# Fitting a minibinder to a bacterial dUTP diphosphatase

A tyrosine sits in a loop of the dUTP diphosphatase from *Entomobacter blattae*, offering a binder an aromatic ring, a hydroxyl and backbone groups for hydrogen bonding. A helical minibinder of 65 residues was modelled against the site around it. All structures and binding effects described here were computed, and it would take experiments to confirm them.

Target sequence: MKLTQEHAGGYSMKLKIQTLPHYDLRTWGLPSYGSDGAAGFDLRAAFDIKKQYLHVSDPDLMSVLYGNDKRQSKALLKDAYLNIFADCTTVFGSGICIEVPTGYELQIRSRSGKGINDGLIITHGVGTIDSDYRGEIMIAIRNISNKTRNIFYGEKIAQAILAPIYRAEWEQTTTLTETQRGQNGFGSTGI

Starting binder: SKLKEELRKFIKKDFGEDFDEKFFDKEYDEFEEEARKSEQKNLSKEELFFWGALYLILSFEEKLQ

A model of the two together, with the target as the first chain:
């Protein structure tokens, strides 16, 4: 595992990344951190059109298809989007696969703007990408608002945080140490 | 099916001599299965055609790389 310690403000690690054909590498580049202090890098909705119908902004779909004698699939994707209906989950491909190093995970988290302003959250709270997973990073978004939301192709819809993990090894016992909290949980002040 | 024949005509026109009949049949069958499994119910005939066209264009572009 390689760490680079020459960055002002923190450490970075080199990870292998593979982009899939539906990831627009030329337009987007590799995933990036939004600022020097960002904890996670942004993930984009890289729709796989073989798995779902995509809406497009141009209402005259048939004119677009029949009016072109060139192969136009990527041009149509620039304005493509999916609806996420109220109280529904939609799973998005990110178009990337990442080799997560042993001892780490990637945490897939919502972006605060999407959650706060649009009611779009990660369906299971935080997604976990294990270090032996090599498939496309998939993003499950739940719309908890009362309105239909649109997600456009290439839109930043989530973030990923690289985090260290530790495995527990058990020492079975009949006693545990005493603490002020003791056995009081769930907001021990009576809530 | 009527949708399959309309898509065949469209793809043949788009790809010309690069069109492969057996490949088209295979990819169309796969598209039809994805459309059947889809949670996007009630797509119109035009929406299904548009999706099928994009599906097949992508498949043929990948094949020709």
């Amino acid at each position: 595992m390689k760490l680079t310690q020459e960055h002002a403000g923190g450490y970075s690690m080199k990870l292998k990344i593979q982009t899939l054909p539906h990831y627009d590498l030329r337009t987007w580049g590799l995933p990036s951190y939004g600022s020097d202090g960002a904890a996670g890098f942004d993930l984009r909705a890289a729709f796989d059109i073989k798995k779902q119908y995509l809406h497009v902004s141009d209402p005259d779909l048939m004119s677009v298809l029949y009016g072109n004698d060139k192969r136009q699939s990527k041009a149509l994707l620039k304005d493509a989007y999916l609806n996420i209906f109220a109280d529904c989950t939609t799973v998005f491909g990110s178009g990337i696969c990442i080799e997560v190093p042993t001892g780490y995970e990637l945490q897939i988290r919502s972006r605060s703007g999407k959650g706060i302003n649009d009611g779009l959250i990660i369906t299971h709270g935080v997604g976990t990408i294990d270090s032996d997973y090599r498939g496309e990073i998939m993003i499950a978004i739940r719309n908890i608002s009362n309105k239909t939301r649109n997600i456009f192709y290439g839109e930043k819809i989530a973030q990923a945080i690289l985090a260290p993990i530790y495995r527990a090894e058990w020492e079975q016992t009949t006693t545990l140490t005493e603490t002020q909290r003791g056995q009081n949980g769930f907001g021990s002040t009576g809530i | 099916s009527k949708l399959k024949e309309e898509l065949r005509k469209f793809i043949k026109k788009d790809f010309g001599e690069d069109f492969d009949e057996k490949f088209f049949d295979k990819e169309y069958d796969e598209f039809e299965e994805e459309a059947r499994k889809s949670e996007q119910k009630n797509l119109s005939k035009e929406e299904l055609f548009f999706w099928g066209a994009l599906y097949l264009i992508l498949s043929f572009e990948e094949k020709l790389q």

In the starting model, binder Q40, L43, E47, F50 and W51 surrounded that tyrosine, target Y53. Nonpolar side chains covered target L65, while acidic ones paired with target K50, K51 and R71. Each mutant was made from the best design so far, called the reference, and compared with it. All mutations were in the binder.

## 1. F15→L and L54→I

The first mutant combined F15→L in helix 1 with L54→I in helix 3, and predicted affinity fell. Binder F15 had rested against target R71, and binder L54 against target L76. The mutant could not be placed reliably. Losing a ring beside arginine or adding a β-branched residue to a helix might each have hurt.

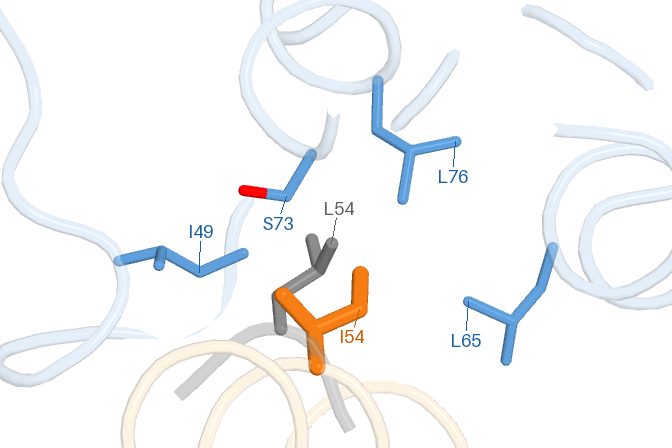
L54→I near target L65 and L76, with the old side chain gray, the new one orange and target residues blue. In every panel, a dashed line is a polar contact in that particular model; only those that persist from model to model count as bonds in the text.

## 2. Q40→L and W51→Q

Q40→L in the loop and W51→Q in helix 3 sent predicted affinity down sharply. Both original residues had touched target Y53 and hydrogen-bonded to the target backbone, the glutamine at Y53 and the tryptophan at I49. No dependable complex emerged, plausibly because leucine's side chain cannot hydrogen-bond and glutamine lacks tryptophan's broad face.

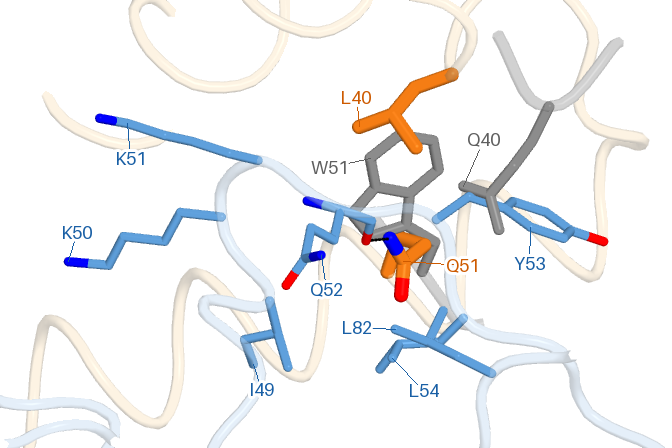
W51→Q and Q40→L beside target I49, Q52 and Y53.

## 3. F10→Y, D18→N and Y55→V

With F10→Y, D18→N and Y55→V, predicted affinity fell. Binder F10 had covered target L65 and Y66, binder D18 had formed a salt bridge with target R71, and binder Y55 had lain against target K50. The mutant's placement was uncertain, and the added hydroxyl, lost charge and lost ring were all possible causes.

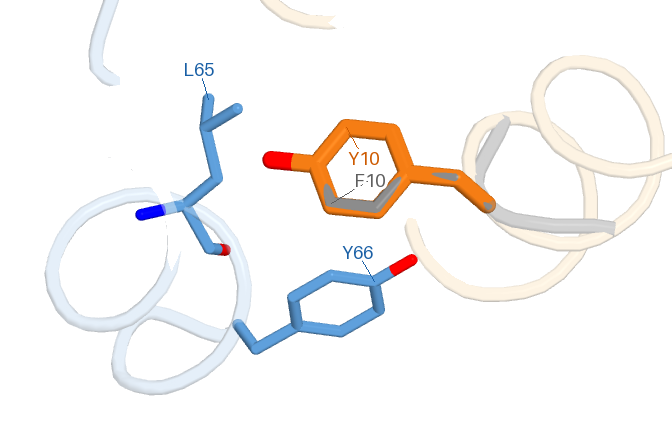
F10→Y near target L65 and Y66, with the mutant laid onto the earlier design's pose.

## 4. F10→Y and E46→S

Pairing F10→Y with E46→S also lowered predicted affinity. Binder E46, in helix 3, had touched target M62, which serine might not reach. Again no convincing complex formed. Tyrosine at binder position 10 had now appeared in two setbacks, though never alone.

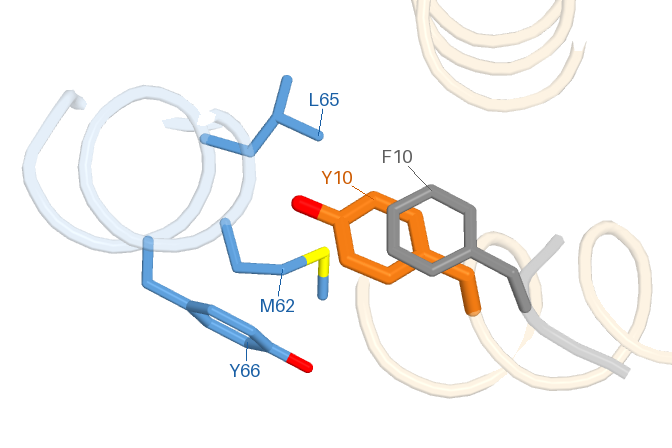
F10→Y with target M62, L65 and Y66.

## 5. Q40→I, E47→Q and F50→L

After Q40→I, E47→Q and F50→L, predicted affinity fell steeply. All three original residues had contacted target Y53, and binder F50 had also reached target V56, L61 and L65. The binding arrangement became unclear, perhaps because so much changed around the tyrosine, including the glutamine that had bonded to its backbone.

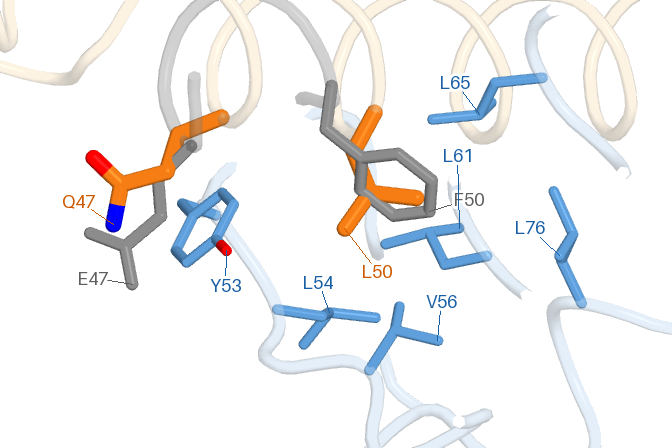
F50→L and E47→Q near target Y53, V56, L61 and L65.

## 6. F10→L and E47→Q

F10→L in helix 1 and E47→Q in helix 3 raised predicted affinity, and both entered the reference. The leucine still met target L65 and Y66, the glutamine still met target Y53, and binder W51 gained contact with target K51. A smaller hydrophobe or a neutral neighbour for the tyrosine may have fitted better, but the similar contacts left the cause open.

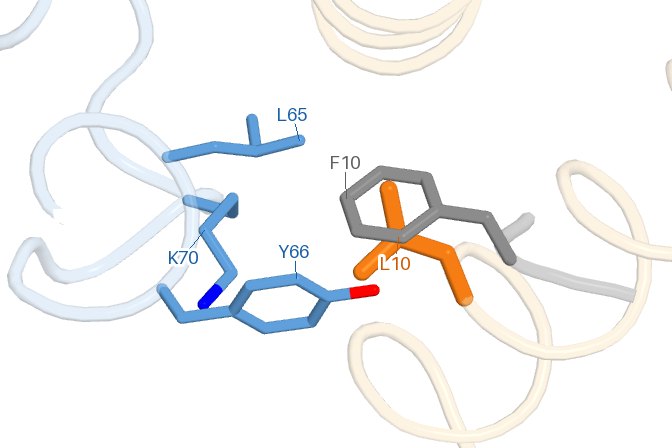
F10→L beside target L65, Y66 and K70.

## 7. F15→H and Q47→E

When F15→H accompanied the reversal Q47→E, predicted affinity fell. Histidine lost the phenylalanine's contact with target R71 and found no stable partner. The restored glutamate stayed against target Y53, while binder E46 lost target L61 and M62. Either the more polar ring or the returning charge could have been responsible.

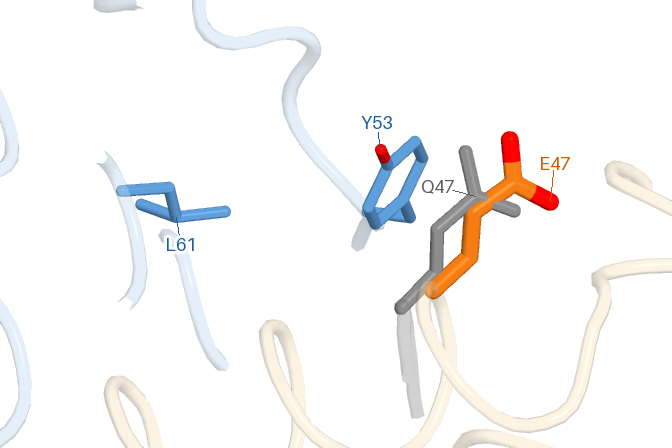
Q47→E with target Y53 and L61.

## 8. D18→E and E61→D

The charge-preserving swaps D18→E and E61→D brought a large fall in predicted affinity. Binder position 18 only grazed the target before and after. Binder E61, however, had hydrogen-bonded to the backbone of target Q72 and S73 and to that serine's side chain. Aspartate, one carbon shorter, merely brushed target K70 and S73, suggesting that reach mattered.

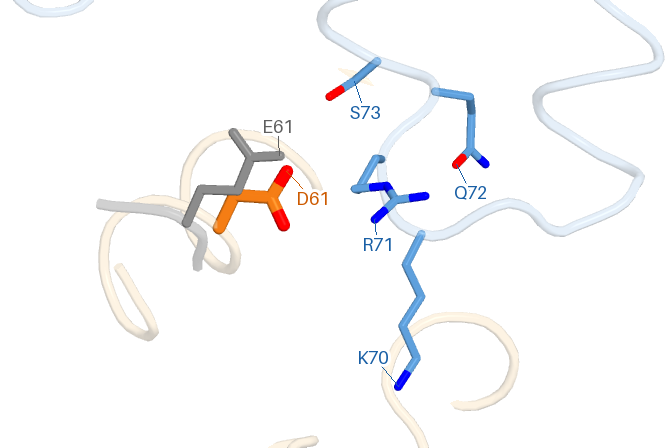
E61→D beside target K70, R71, Q72 and S73.

## 9. D14→R and E39→F

With D14→R in helix 1 and E39→F in the loop, predicted affinity rose, and both were carried forward. The aspartate had hardly reached target K70 and R71, whereas the longer arginine hydrogen-bonded to the backbone of target V64 and touched target G67. Phenylalanine met target V91, where glutamate had lacked a steady partner. Either new contact could have helped.

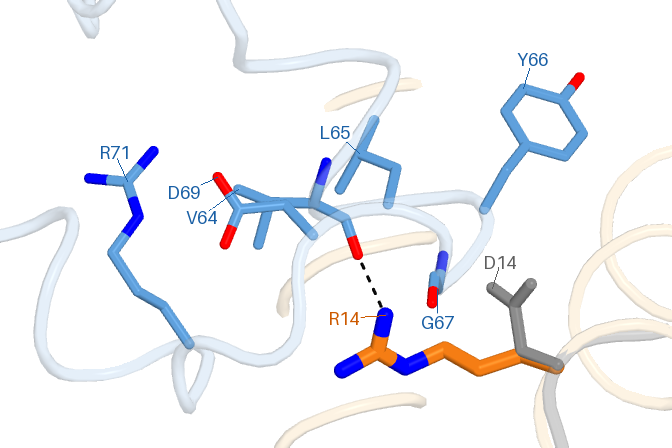
D14→R near target V64, G67 and D69, with the old binder laid onto the new pose.

## 10. E34→D and F50→Y

E34→D in helix 2 and F50→Y in helix 3 lowered predicted affinity. The shorter acid lost its salt bridge to target K51. The ring at binder position 50 kept target M62 but exchanged target L65 for L61. Insufficient reach was again a plausible cause, as was the altered packing.

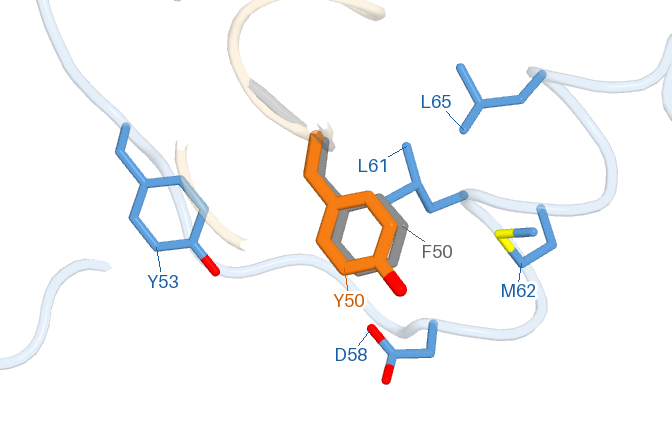
F50→Y among target Y53, L61, M62 and L65.

## 11. E34→Y and F49→N

For the mutant carrying E34→Y and F49→N, predicted affinity dropped sharply. Tyrosine lay against target K51 but could not replace the salt bridge. Asparagine hydrogen-bonded to target Y66, which phenylalanine had only skimmed. Meanwhile, binder W51 traded its bonds to the backbone of target I49 and Q52 for one to target K50, possibly a costly rearrangement.

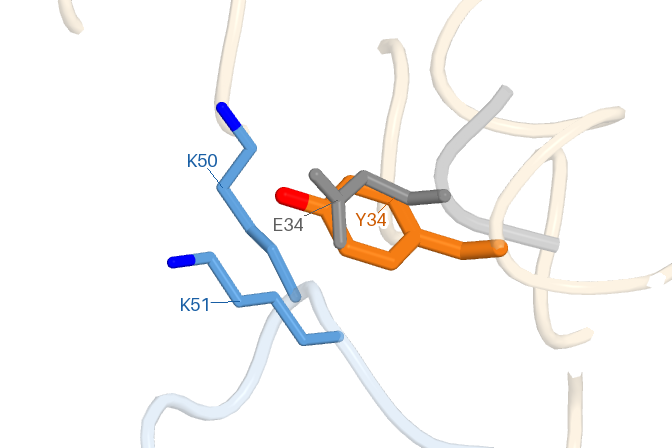
E34→Y beside target K50 and K51.

## 12. F50→E, L58→A and K63→Y

Three mutations in helix 3, F50→E, L58→A and K63→Y, lifted predicted affinity and joined the reference. Glutamate gave up the ring's contacts with target M62 and L65, instead touching target L61 and hydrogen-bonding to target Y53. Alanine largely withdrew from target K50, and binder position 63 stayed free of steady contacts.

Elsewhere, binder R14 gained hydrogen bonds with target D69 and K70. The new polar contacts may have outweighed the lost packing, although no single mutation could be credited.

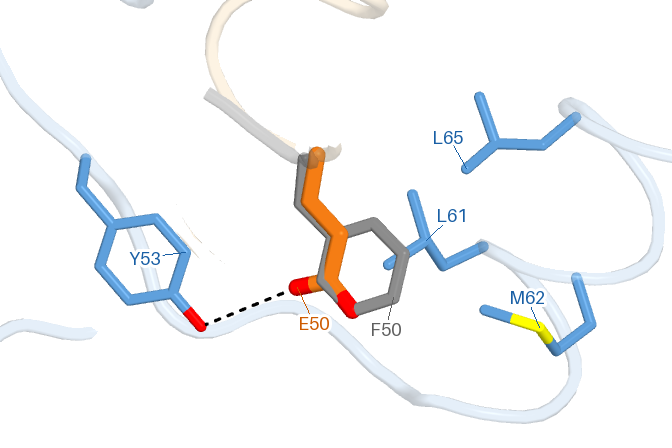
F50→E with target Y53, L61, M62 and L65.

## 13. E32→I and S44→T

E32→I in helix 2 and S44→T in the loop left predicted affinity about level, so neither was kept. Neither position engaged the target steadily before or after, which probably explained the indifference.

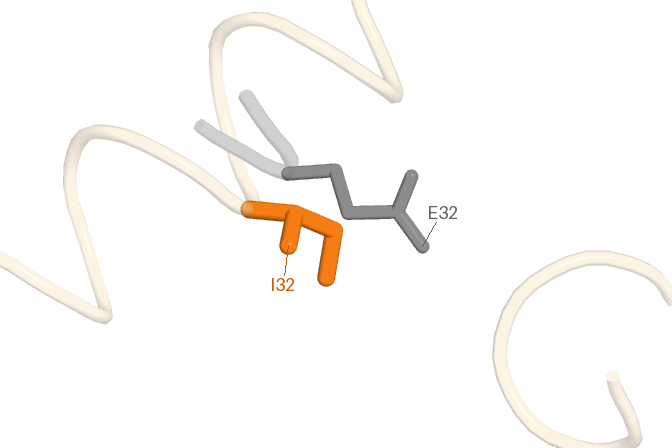
E32→I, with no target residue close enough to draw.

## 14. E21→D and E32→I

With E21→D and E32→I, predicted affinity again held steady and the reference stood. Both helix 2 positions remained outside the interface, where shortening or removing an acid apparently mattered little.

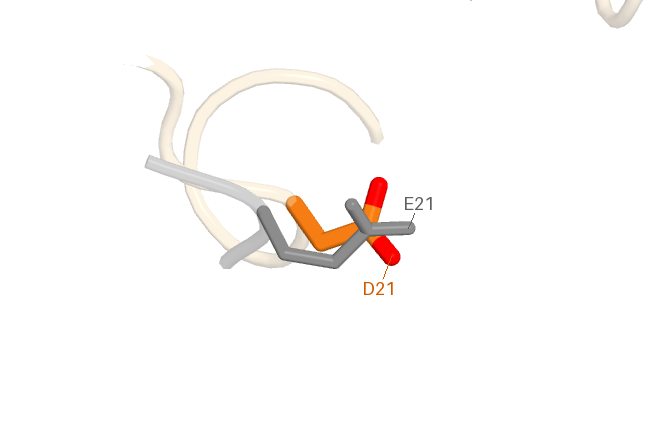
E21→D, with no target residue near enough to appear.

## 15. E27→N and E34→R

E27→N and E34→R made little difference to predicted affinity and were not retained. Salt bridges to target K50 and K51 disappeared, though the arginine still leaned on the latter. New packing, including binder A53 against target L65 and binder L54 against target I49, may have compensated. The lost bridge alone therefore seemed an incomplete explanation for mutants 10 and 11.

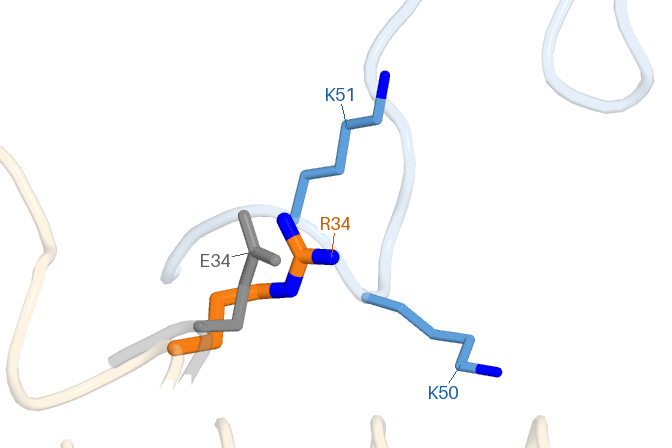
E34→R near target K50 and K51.

## 16. L10→D, Y55→W and E61→Q

Combining L10→D, Y55→W and E61→Q made predicted affinity plunge. The binder shifted on the target. Aspartate lost the leucine's contact with target L65, tryptophan stayed against target K50, and glutamine bonded to target N68 instead of S73. A charge facing a nonpolar patch and the loss of the serine bonds were both likely liabilities.

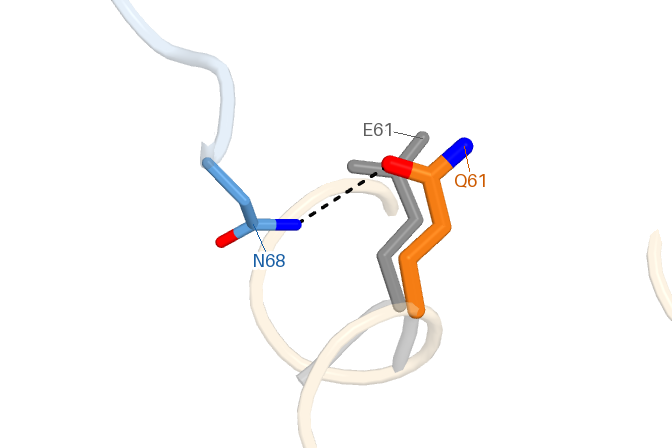
E61→Q and target N68, with the old binder laid onto the new pose.

## 17. Q47→E and L54→Q

Following Q47→E and L54→Q in helix 3, predicted affinity fell steeply. Binder Q47 had touched target Y53, and binder L54 had nestled against target L61 and L76. The mutant had no trustworthy placement. A polar amide probably suited those leucines poorly, though the added charge may have contributed.

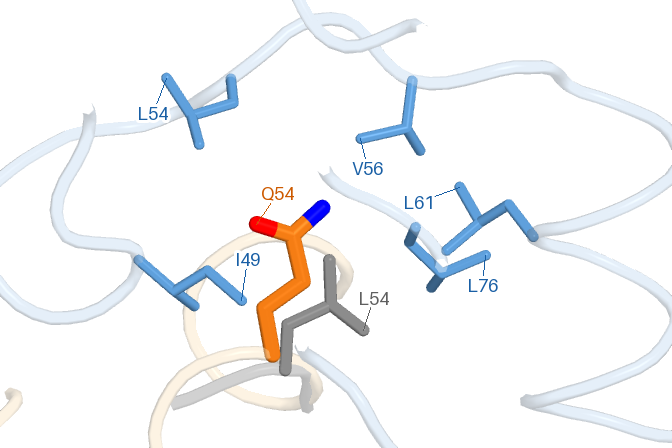
L54→Q near target I49, L61 and L76, with the mutant laid onto the earlier design's pose.

## What this target wants from a binder

Mutant 12 was the best design, with predicted affinity far above the start. It carried F10→L, D14→R, E39→F, E47→Q, F50→E, L58→A and K63→Y.

Final binder: SKLKEELRKLIKKRFGEDFDEKFFDKEYDEFEEEARKSFQKNLSKEQLFEWGALYLIASFEEYLQ

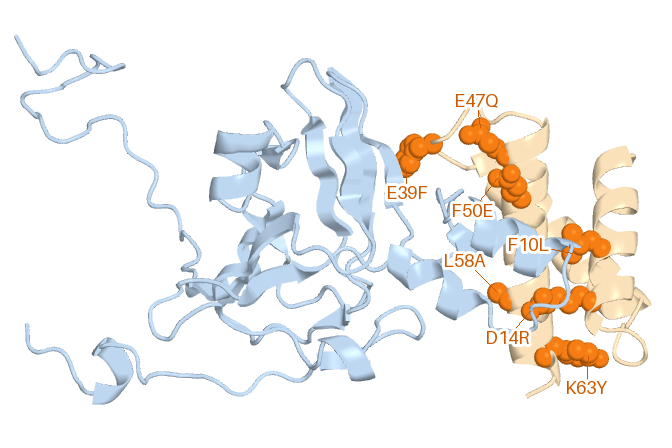
The final complex, with the target pale blue, the binder pale orange and side chains that differ from the start as orange spheres.

Because mutations always came in groups, the preferences at single positions remained inferences. Around target Y53, the predictions favored binder Q40 and W51 for packing and bonds to the target backbone, supported by binder L43, a neutral Q47 and a hydrogen-bond acceptor in E50. They also favored leucines at binder positions 10 and 54 against target L65, L61 and L76. Along the target loop from D69 to S73, long polar side chains fared best, namely binder R14 and E61.

Binder Y55, S59 and E62 met target K50, while the helix 2 salt bridges appeared replaceable. The predictions argued against shortening binder E61, putting polar residues at binder positions 10 or 54, or giving up the hold of binder Q40 and W51 on the target backbone.